Side-chain edits in a nanobody directed at a bacterial ArsR-type protein

The site on this bacterial helix-turn-helix ArsR-type domain-containing protein posed a problem of mixed chemistry. Its helices placed leucines and isoleucines beside glutamates, lysines and arginine, so a nanobody had to cover nonpolar surface without stranding the neighbouring charges away from water. All structures and binding outcomes were computed with a model, and none was measured.

Target sequence: MPKRVIKSVADLFGVLSNPIRLQIIILLSEGEKDVKEIHEQLGLSSSNVSQHLAILRTHHLVDLRREGTHVFYKLHTKKVIDVIRKAIELFELELSEAEAIREIIDKVRI

Starting nanobody sequence: QVQLVETGGGLVQAGGSLRLSCATSGFPLSIFRVGWYRQAPGKERELVASITVGGRTKYADSVKGRFTISRDNAKNTISLEMNSLKPDDTAVYYCNIRLLGPPLFENWGQGTQVTVSS

The two are predicted to dock like this:
């Protein structure tokens, strides 16, 4: 059990390690969007966005729904937003520590 | 479309209280650092209070003990409870969101006037 779970969690972080995929996830937290809406809001080509959406879909982070000729994407679960939030909380801790060290350095300088 | 709308400003006598509210839409509030800033005539905009994503609060020295910032991620609202108001608190109050990291993403509301008469 632990090795299979560890592999799966590592794969999830690998998918999340891309800034474009993080931005797509954040956009989709607002609701369903088609590729046009996503690439226009991110200022990226539709082919670039489609490649990242395919990766997200393969790893079960987004679902697609067809309506006529239109394809819409949505988050498979909003729990991925909780993962992103916790990562930001961890990052905020690092920033606080760096700010404290910077203040000490500034006080030692004349 | 990202929107921040402040409400709750107005005229109040010194010693009074006001509660400012900022309604947010078009983004997942829970991943943003939030804050309230104010700008009095002829002065620079200054931080009043902020809350990090992790929930840590920071207050300007001039408002500590009198003001309380809060956020409700489920209701997409940011609030500022202002007690023991002073004429020096007279300003336009703005709510603000920031997504920390390179590049910095930041957005502001249009502001709400708070006027404290002596």
């Amino acid at each position: 059990m632990p090795k299979r779970v560890i592999k799966s969690v590592a794969d999830l972080f690998g998918v999340l390690s891309n800034p474009i995929r993080l931005q797509i996830i954040i956009l989709l937290s607002e609701g369903e969007k088609d590729v046009k809406e996503i690439h226009e809001q991110l200022g990226l080509s539709s082919s670039n966005v489609s490649q990242h959406l395919a990766i997200l879909r393969t790893h079960h982070l987004v679902d697609l729904r067809r309506e006529g000729t239109h394809v819409f994407y949505k988050l498979h679960t909003k729990k991925v937003i909780d993962v992103i939030r916790k990562a930001i909380e961890l990052f905020e801790l690092e920033l606080s520590e760096a700010e404290a060290i910077r203040e000490i350095i500034d006080k030692v300088r004349i | 479309q990202v929107q921040l709308v402040e409400t709750g400003g107005g005229l109040v006598q010194a010693g009074g209280s006001l509660r400012l509210s900022c309604a947010t839409s078009g983004f997942p509030l829970s991943i943003f650092r939030v804050g309230w800033y104010r700008q009095a005539p002829g002065k620079e905009r200054e931080l009043v209070a902020s809350i990090t994503v992790g929930g840590r609060t920071k207050y300007a020295d001039s408002v500590k003990g009198r003001f309380t910032i809060s956020r409700d991620n489920a209701k997409n609202t940011i609030s500022l409870e202002m007690n023991s108001l002073k004429p020096d608190d007279t300003a336009v109050y703005y709510c603000n969101i920031r997504l920390l990291g390179p590049p910095l993403f930041e957005n502001w509301g249009q502001g709400t006037q708070v006027t404290v008469s002596s």

Residues were numbered sequentially along each chain, without an antibody numbering scheme. In the starting complex, binder Pro28 and Ile31 of CDR1 rested on target Ile26, and Ile31 also reached target Arg85 and Ile88. In CDR2, Val53 lay against target Arg85, Ile88 and Glu92, and both Val53 and Gly54 made backbone hydrogen bonds to that glutamate. Each candidate was built from and compared with the best design so far, termed the reference.

The first candidate combined G26K and S30R in CDR1, and the prediction was for weaker binding. Binder Gly26 had grazed target Glu30, while binder Ser30 had grazed target Ile81 and Arg85. The candidate could not be placed reliably. A new arginine beside target Arg85 may have been repelled, but the edits were not separated.

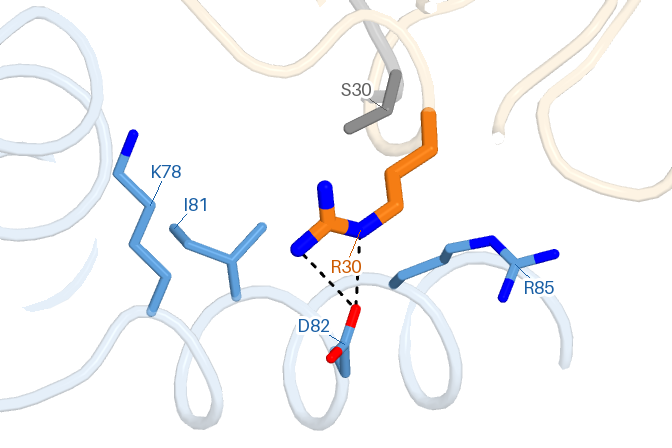
S30R near target Lys78, Ile81, Asp82 and Arg85, with the old side chain in gray, the new one in orange and target residues in blue. In every panel, a dashed line is a polar contact in that particular model; the description keeps to bonds found in a majority of the models.

The S30G and V53L candidate was judged an impaired binder in the model. No dependable binding arrangement emerged. Glycine could have loosened CDR1, or the longer leucine could have fitted poorly where binder Val53 had met target Arg85, Ile88 and Glu92.

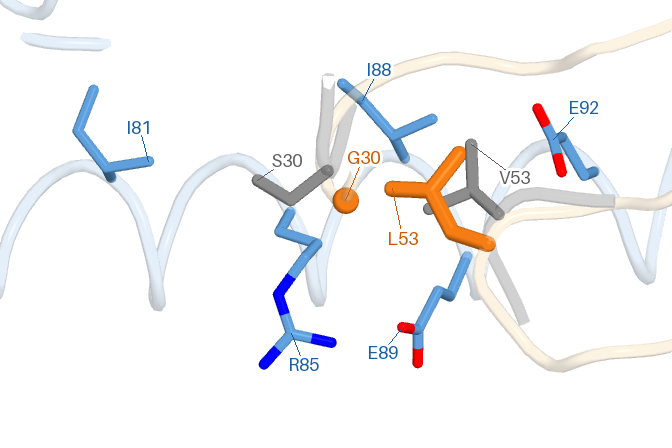
V53L and S30G with target Ile81, Arg85, Ile88, Glu89 and Glu92.

Incorporating V34A in CDR1 and T52W in CDR2 was predicted to boost affinity greatly. Position 34 made no lasting target contact as either residue. Binder Thr52 had only brushed target Glu92, whereas the broad tryptophan ring lay against Glu92 and Leu95, plausibly covering more nonpolar surface. Binder Arg56 also gained packing and a hydrogen bond with target Ser96. Both edits entered the reference, their separate contributions unresolved by this comparison.

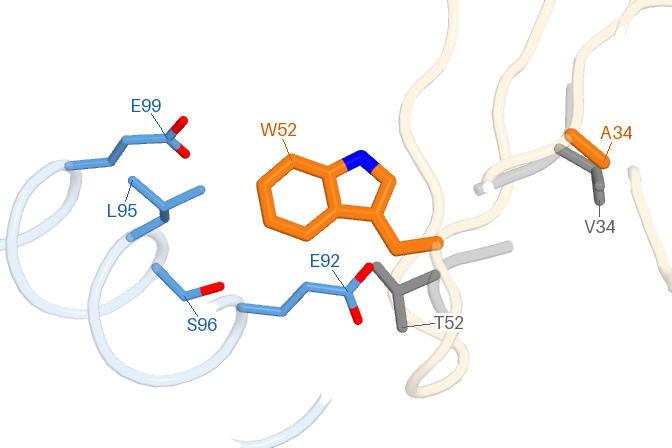
T52W and V34A with target Glu92, Leu95, Ser96 and Glu99.

With L100K and L104K in CDR3, the nanobody was expected to grip the target far less tightly. Binder Leu100 had rested on target Phe91, and Leu104 had skimmed target Gln23. The model found no convincing placement, perhaps because two charges had been introduced where nonpolar side chains faced the target.

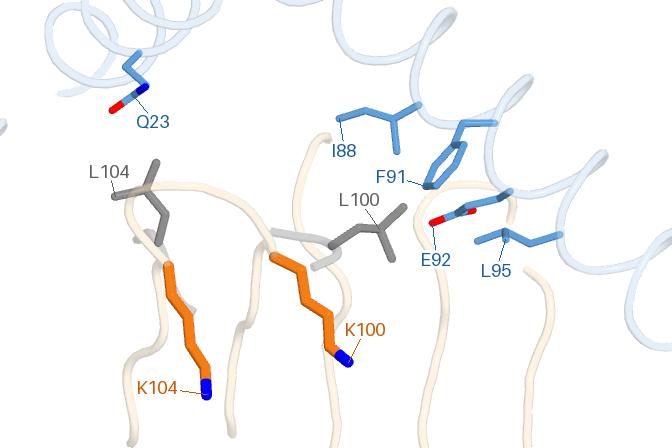
L100K and L104K with target Gln23, Ile88, Phe91, Glu92 and Leu95.

For S30H, computed binding went down. Where binder Ser30 had made only glancing contact with target Arg85, histidine packed against it and formed a hydrogen bond, and binder Leu100 gained contact with target Leu95. These added contacts did not explain the decline.

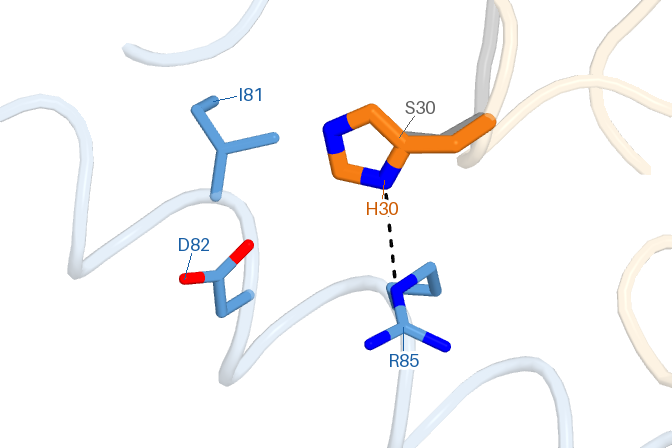
S30H with target Ile81, Asp82 and Arg85.

The W52T candidate, which restored threonine while retaining Ala34, was rated a poorer binder by the model. Thr52 touched and hydrogen-bonded to target Glu92 but did not reach Leu95. Binder Arg56 lost its packing on target Ser96, and binder Lys58 lost a salt bridge to target Glu99. This isolated a benefit of tryptophan, which the new hydrogen bond apparently could not replace.

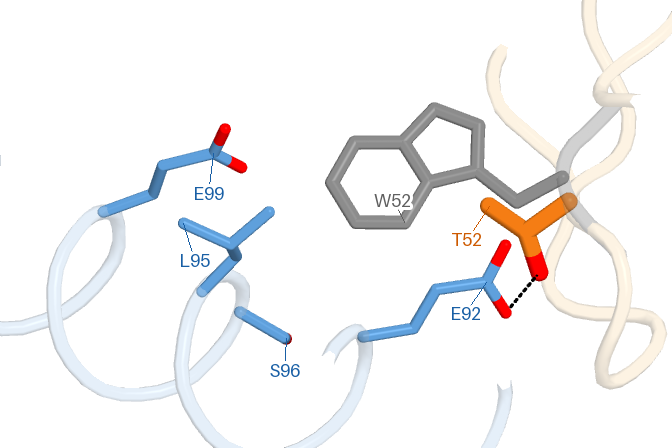
W52T with target Glu92, Leu95, Ser96 and Glu99.

Introducing P28I and L100G together was predicted to reduce affinity sharply. In the reference, binder Pro28 sat against target Ser29 and Ile81, and binder Leu100 against target Phe91. The candidate had no trustworthy placement. Glycine removed a nonpolar side chain and isoleucine removed proline's backbone restraint, but this pairing could not distinguish their effects.

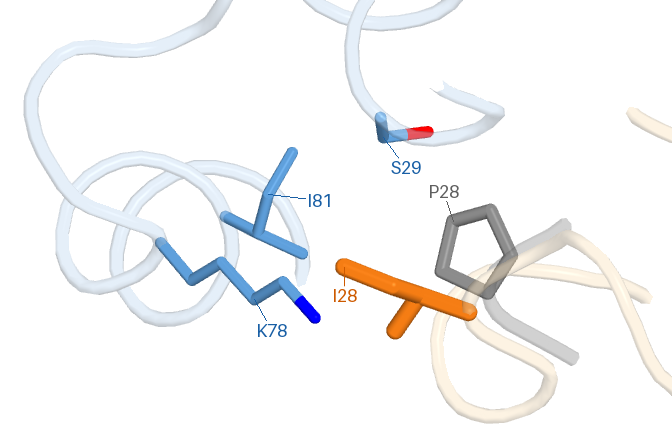
P28I with target Ser29, Lys78 and Ile81.

The form carrying V53T and G54T was modelled as holding the target much more weakly, and its position was uncertain. Both original residues had hydrogen-bonded to target Glu92 through their backbones. Threonine at 53 put a hydroxyl where valine had met target Ile88, while threonine at 54 may have restricted a turn that relied on glycine.

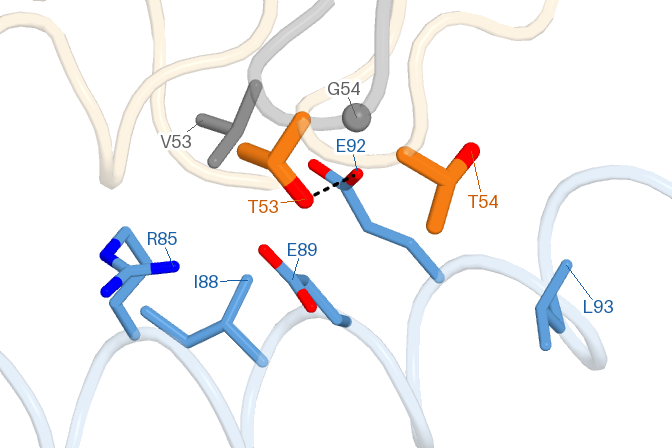
V53T and G54T with target Arg85, Ile88, Glu89, Glu92 and Leu93.

The prediction for F105I in CDR3 was a fall in binding. Binder Phe105 had lain on target Ile26 and Leu27, but isoleucine kept no persistent contact. Packing of binder Pro28 on target Ile81 and binder Leu100 on target Phe91 also disappeared. The shorter, branched side chain probably lacked the ring's reach.

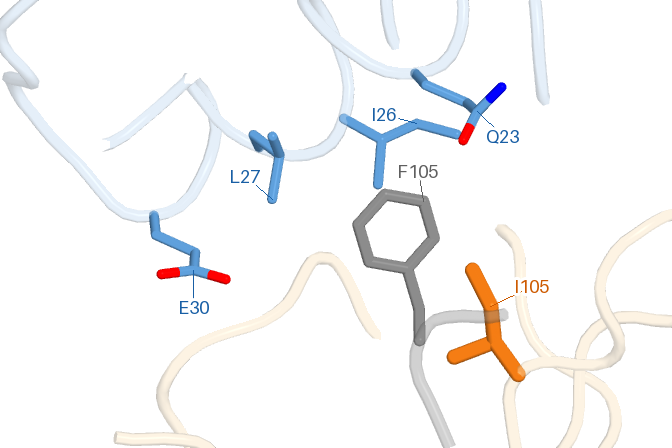
F105I with target Gln23, Ile26, Leu27 and Glu30.

The computed verdict on I31R was a severely impaired binder. Binder Ile31 had nestled against target Ile26 and Arg85, and the arginine candidate could not be positioned with confidence. A long cation was presumably ill suited to a largely nonpolar spot bordered by another arginine.

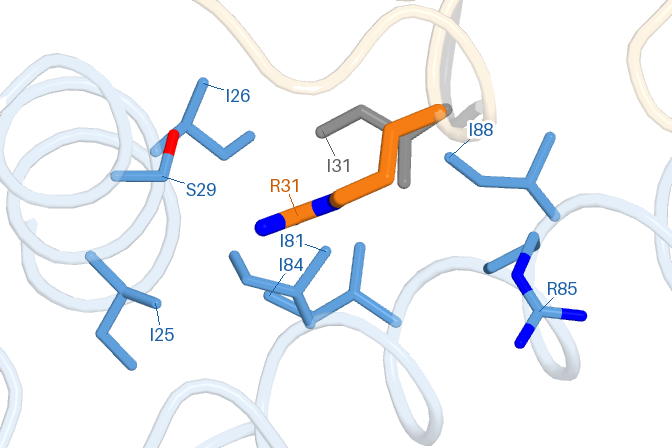
I31R, laid onto the earlier design's pose, with target Ile25, Ile26, Ser29, Ile81, Ile84, Arg85 and Ile88.

Incorporating G26L was expected to lower affinity. Like glycine, leucine only grazed target Glu30, although binder Phe27 now packed against that residue. The contacts offered no clear cause, but glycine's conformational freedom may have suited the start of CDR1.

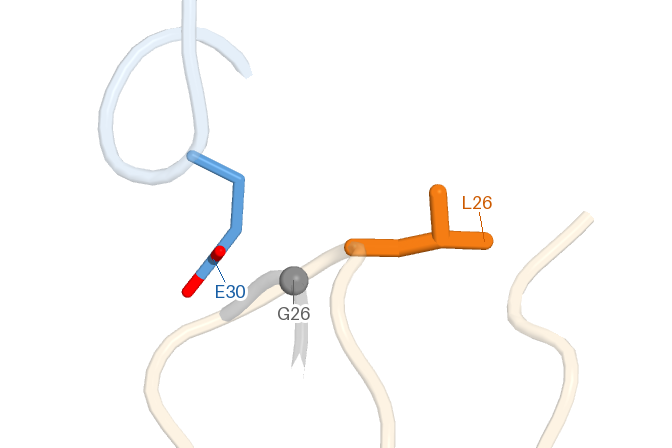
G26L with target Glu30.

The candidate bearing P28I and P102Y was predicted to grip the target more tightly. Binder Ile28 kept proline's contacts with target Ser29 and Ile81 and added Lys78, whose side chain offers a nonpolar stem. In CDR3, Tyr102 lay against target Gln23, where proline had made no sustained contact, and framework Val2 gained target Glu30. Both edits joined the reference, though neither could be credited alone. The result suggested that L100G had been the likelier liability in the earlier pairing with P28I.

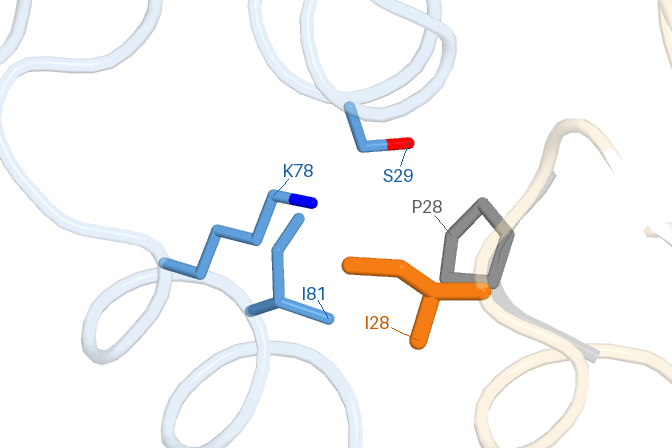
P28I with target Ser29, Lys78 and Ile81.

For L99Y in CDR3, modelled binding dropped steeply. Binder Leu99 had lightly touched target Ile26 and Ile88; tyrosine packed against both, and binder Val53 gained contact with target Arg85. The contacts did not account for the loss, although a bulky ring with a hydroxyl may have been awkward between two isoleucines.

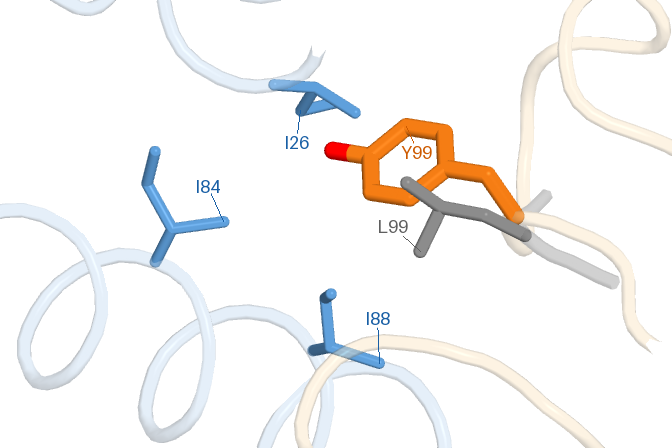
L99Y with target Ile26, Ile84 and Ile88.

The Y102G and F105L candidate was assessed computationally as a far poorer binder. Glycine gave up the contact of binder Tyr102 with target Gln23. Leucine merely skimmed target Ile26 and Leu27, whereas binder Phe105 had covered both, along with Gln23. Losing two rings probably left this patch poorly covered, though the share of each was unknown.

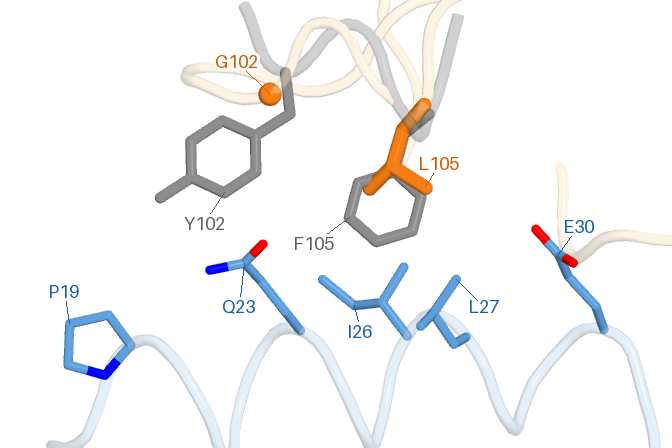
F105L and Y102G with target Pro19, Gln23, Ile26, Leu27 and Glu30.

Introducing S30N was predicted to reduce affinity. Asparagine replaced serine's faint contact with target Arg85 by packing and a hydrogen bond involving the backbone. As with histidine, closer engagement of this arginine brought no benefit, and the contacts left the reason unclear.

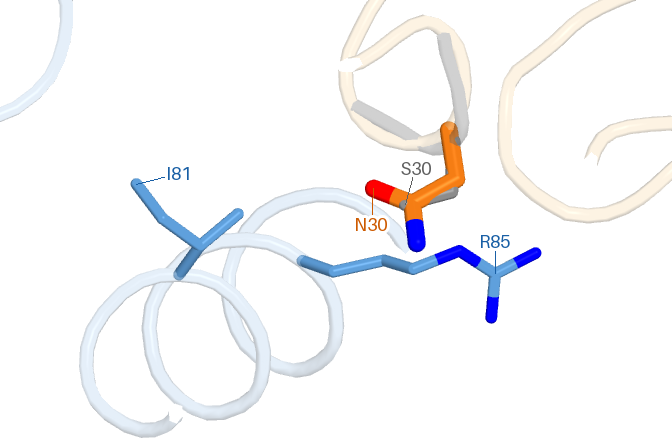
S30N with target Ile81 and Arg85.

The I31V form was expected to hold the target less firmly. Valine, one carbon shorter than isoleucine, retained contact with target Arg85 but lost Ile26. Together with the arginine result, this suggested that binder position 31 needed both nonpolar character and sufficient length.

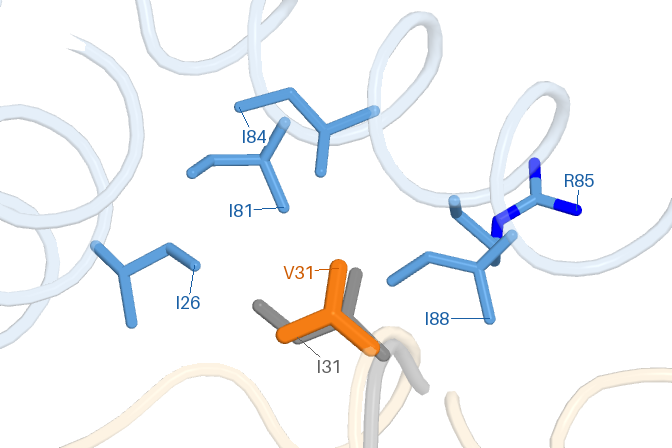
I31V with target Ile26, Ile81, Ile84, Arg85 and Ile88.

With W52L, computed binding was about level. Leucine packed on target Glu92 but lost tryptophan's contact with Leu95, and the nanobody shifted. Binder Val53 gained contact with target Arg85, while binder Arg56 exchanged its hydrogen bond to target Ser96 for one to the Leu95 backbone. A sizeable nonpolar side chain thus seemed adequate where threonine had fallen short. The reference kept Trp52.

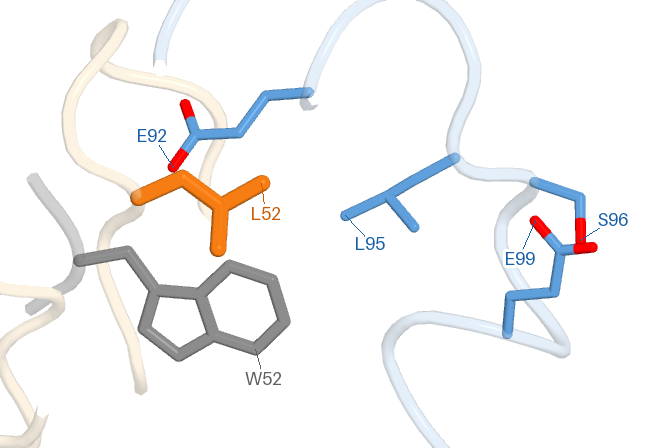
W52L with target Glu92, Leu95, Ser96 and Glu99.

The model's verdict on L100I was an improved binder. Binder Leu100 no longer made steady target contact in this reference, nor did isoleucine, and binder Arg56 lost its hydrogen bond to target Ser96. The contacts therefore did not explain the gain; branching close to the backbone may have helped shape CDR3. The edit was carried into the reference.

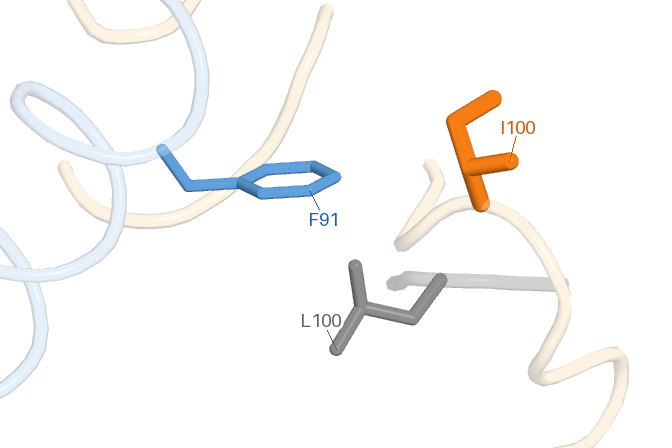
L100I with target Phe91.

Incorporating G26H and F105I was predicted to cut affinity heavily. Histidine only brushed target Ser29, Glu30 and Gly31, while isoleucine lost the hold of binder Phe105 on target Gln23, Ile26 and Leu27. Binder Leu104 also left target Gln41, although binder Phe27 and Val53 gained contacts with target Glu30 and Arg85, respectively. F105I had been unfavorable alone and probably contributed again, but the effect of G26H was not isolated.

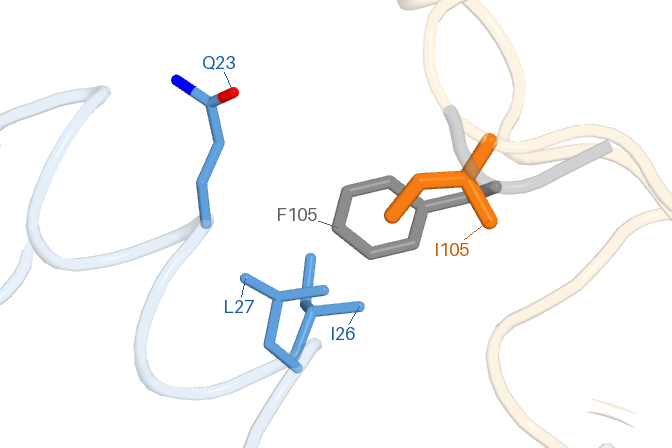
F105I with target Gln23, Ile26 and Leu27.

The best design overall carried P28I, V34A, T52W, L100I and P102Y. It was predicted to bind far better than the starting nanobody, and its interface was modelled with confidence.

Final nanobody sequence: QVQLVETGGGLVQAGGSLRLSCATSGFILSIFRAGWYRQAPGKERELVASIWVGGRTKYADSVKGRFTISRDNAKNTISLEMNSLKPDDTAVYYCNIRLIGYPLFENWGQGTQVTVSS

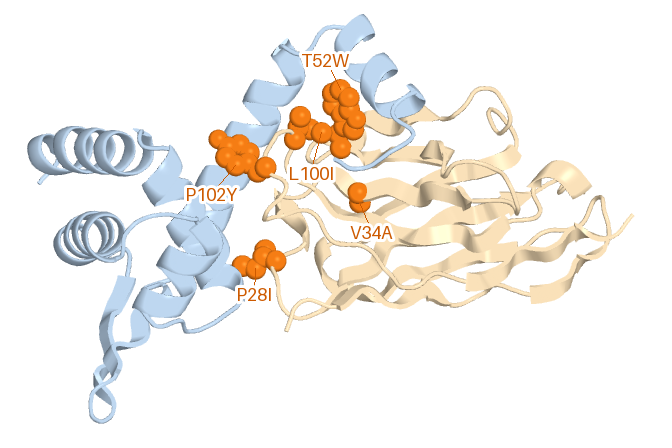
The whole final complex, with the target in pale blue, the binder in pale orange and side chains that differ from the start as orange spheres.

The predictions favored well-fitted nonpolar side chains across this site. Around target Gln23, Ile26 and Leu27, they favored phenylalanine at binder position 105, isoleucine at 31 and leucine at 99. Binder Ile28, against target Ser29, Lys78 and Ile81, and binder Tyr102, against target Gln23, were favored as a pair. Beside target Glu92 and Leu95, binder position 52 called for a large hydrophobic residue, with tryptophan and leucine comparable, and the neighbouring Val53 and Gly54 supplied backbone hydrogen bonds to Glu92. In the final model, binder Trp52 also hydrogen-bonded to target Glu103, binder Arg33 formed a salt bridge with it, and binder Leu47 and Lys58 rested on target Ile104, though these last three binder positions were never varied. Isoleucine was preferred at binder position 100 despite making no steady contact.

The predictions argued against shortening binder Ile31 or Phe105, placing tyrosine at 99, replacing Gly26 or Ser30, and introducing positive charge at 31 or at 100 and 104 together. Added contacts, including hydrogen bonds to target Arg85, did not by themselves signal stronger predicted binding.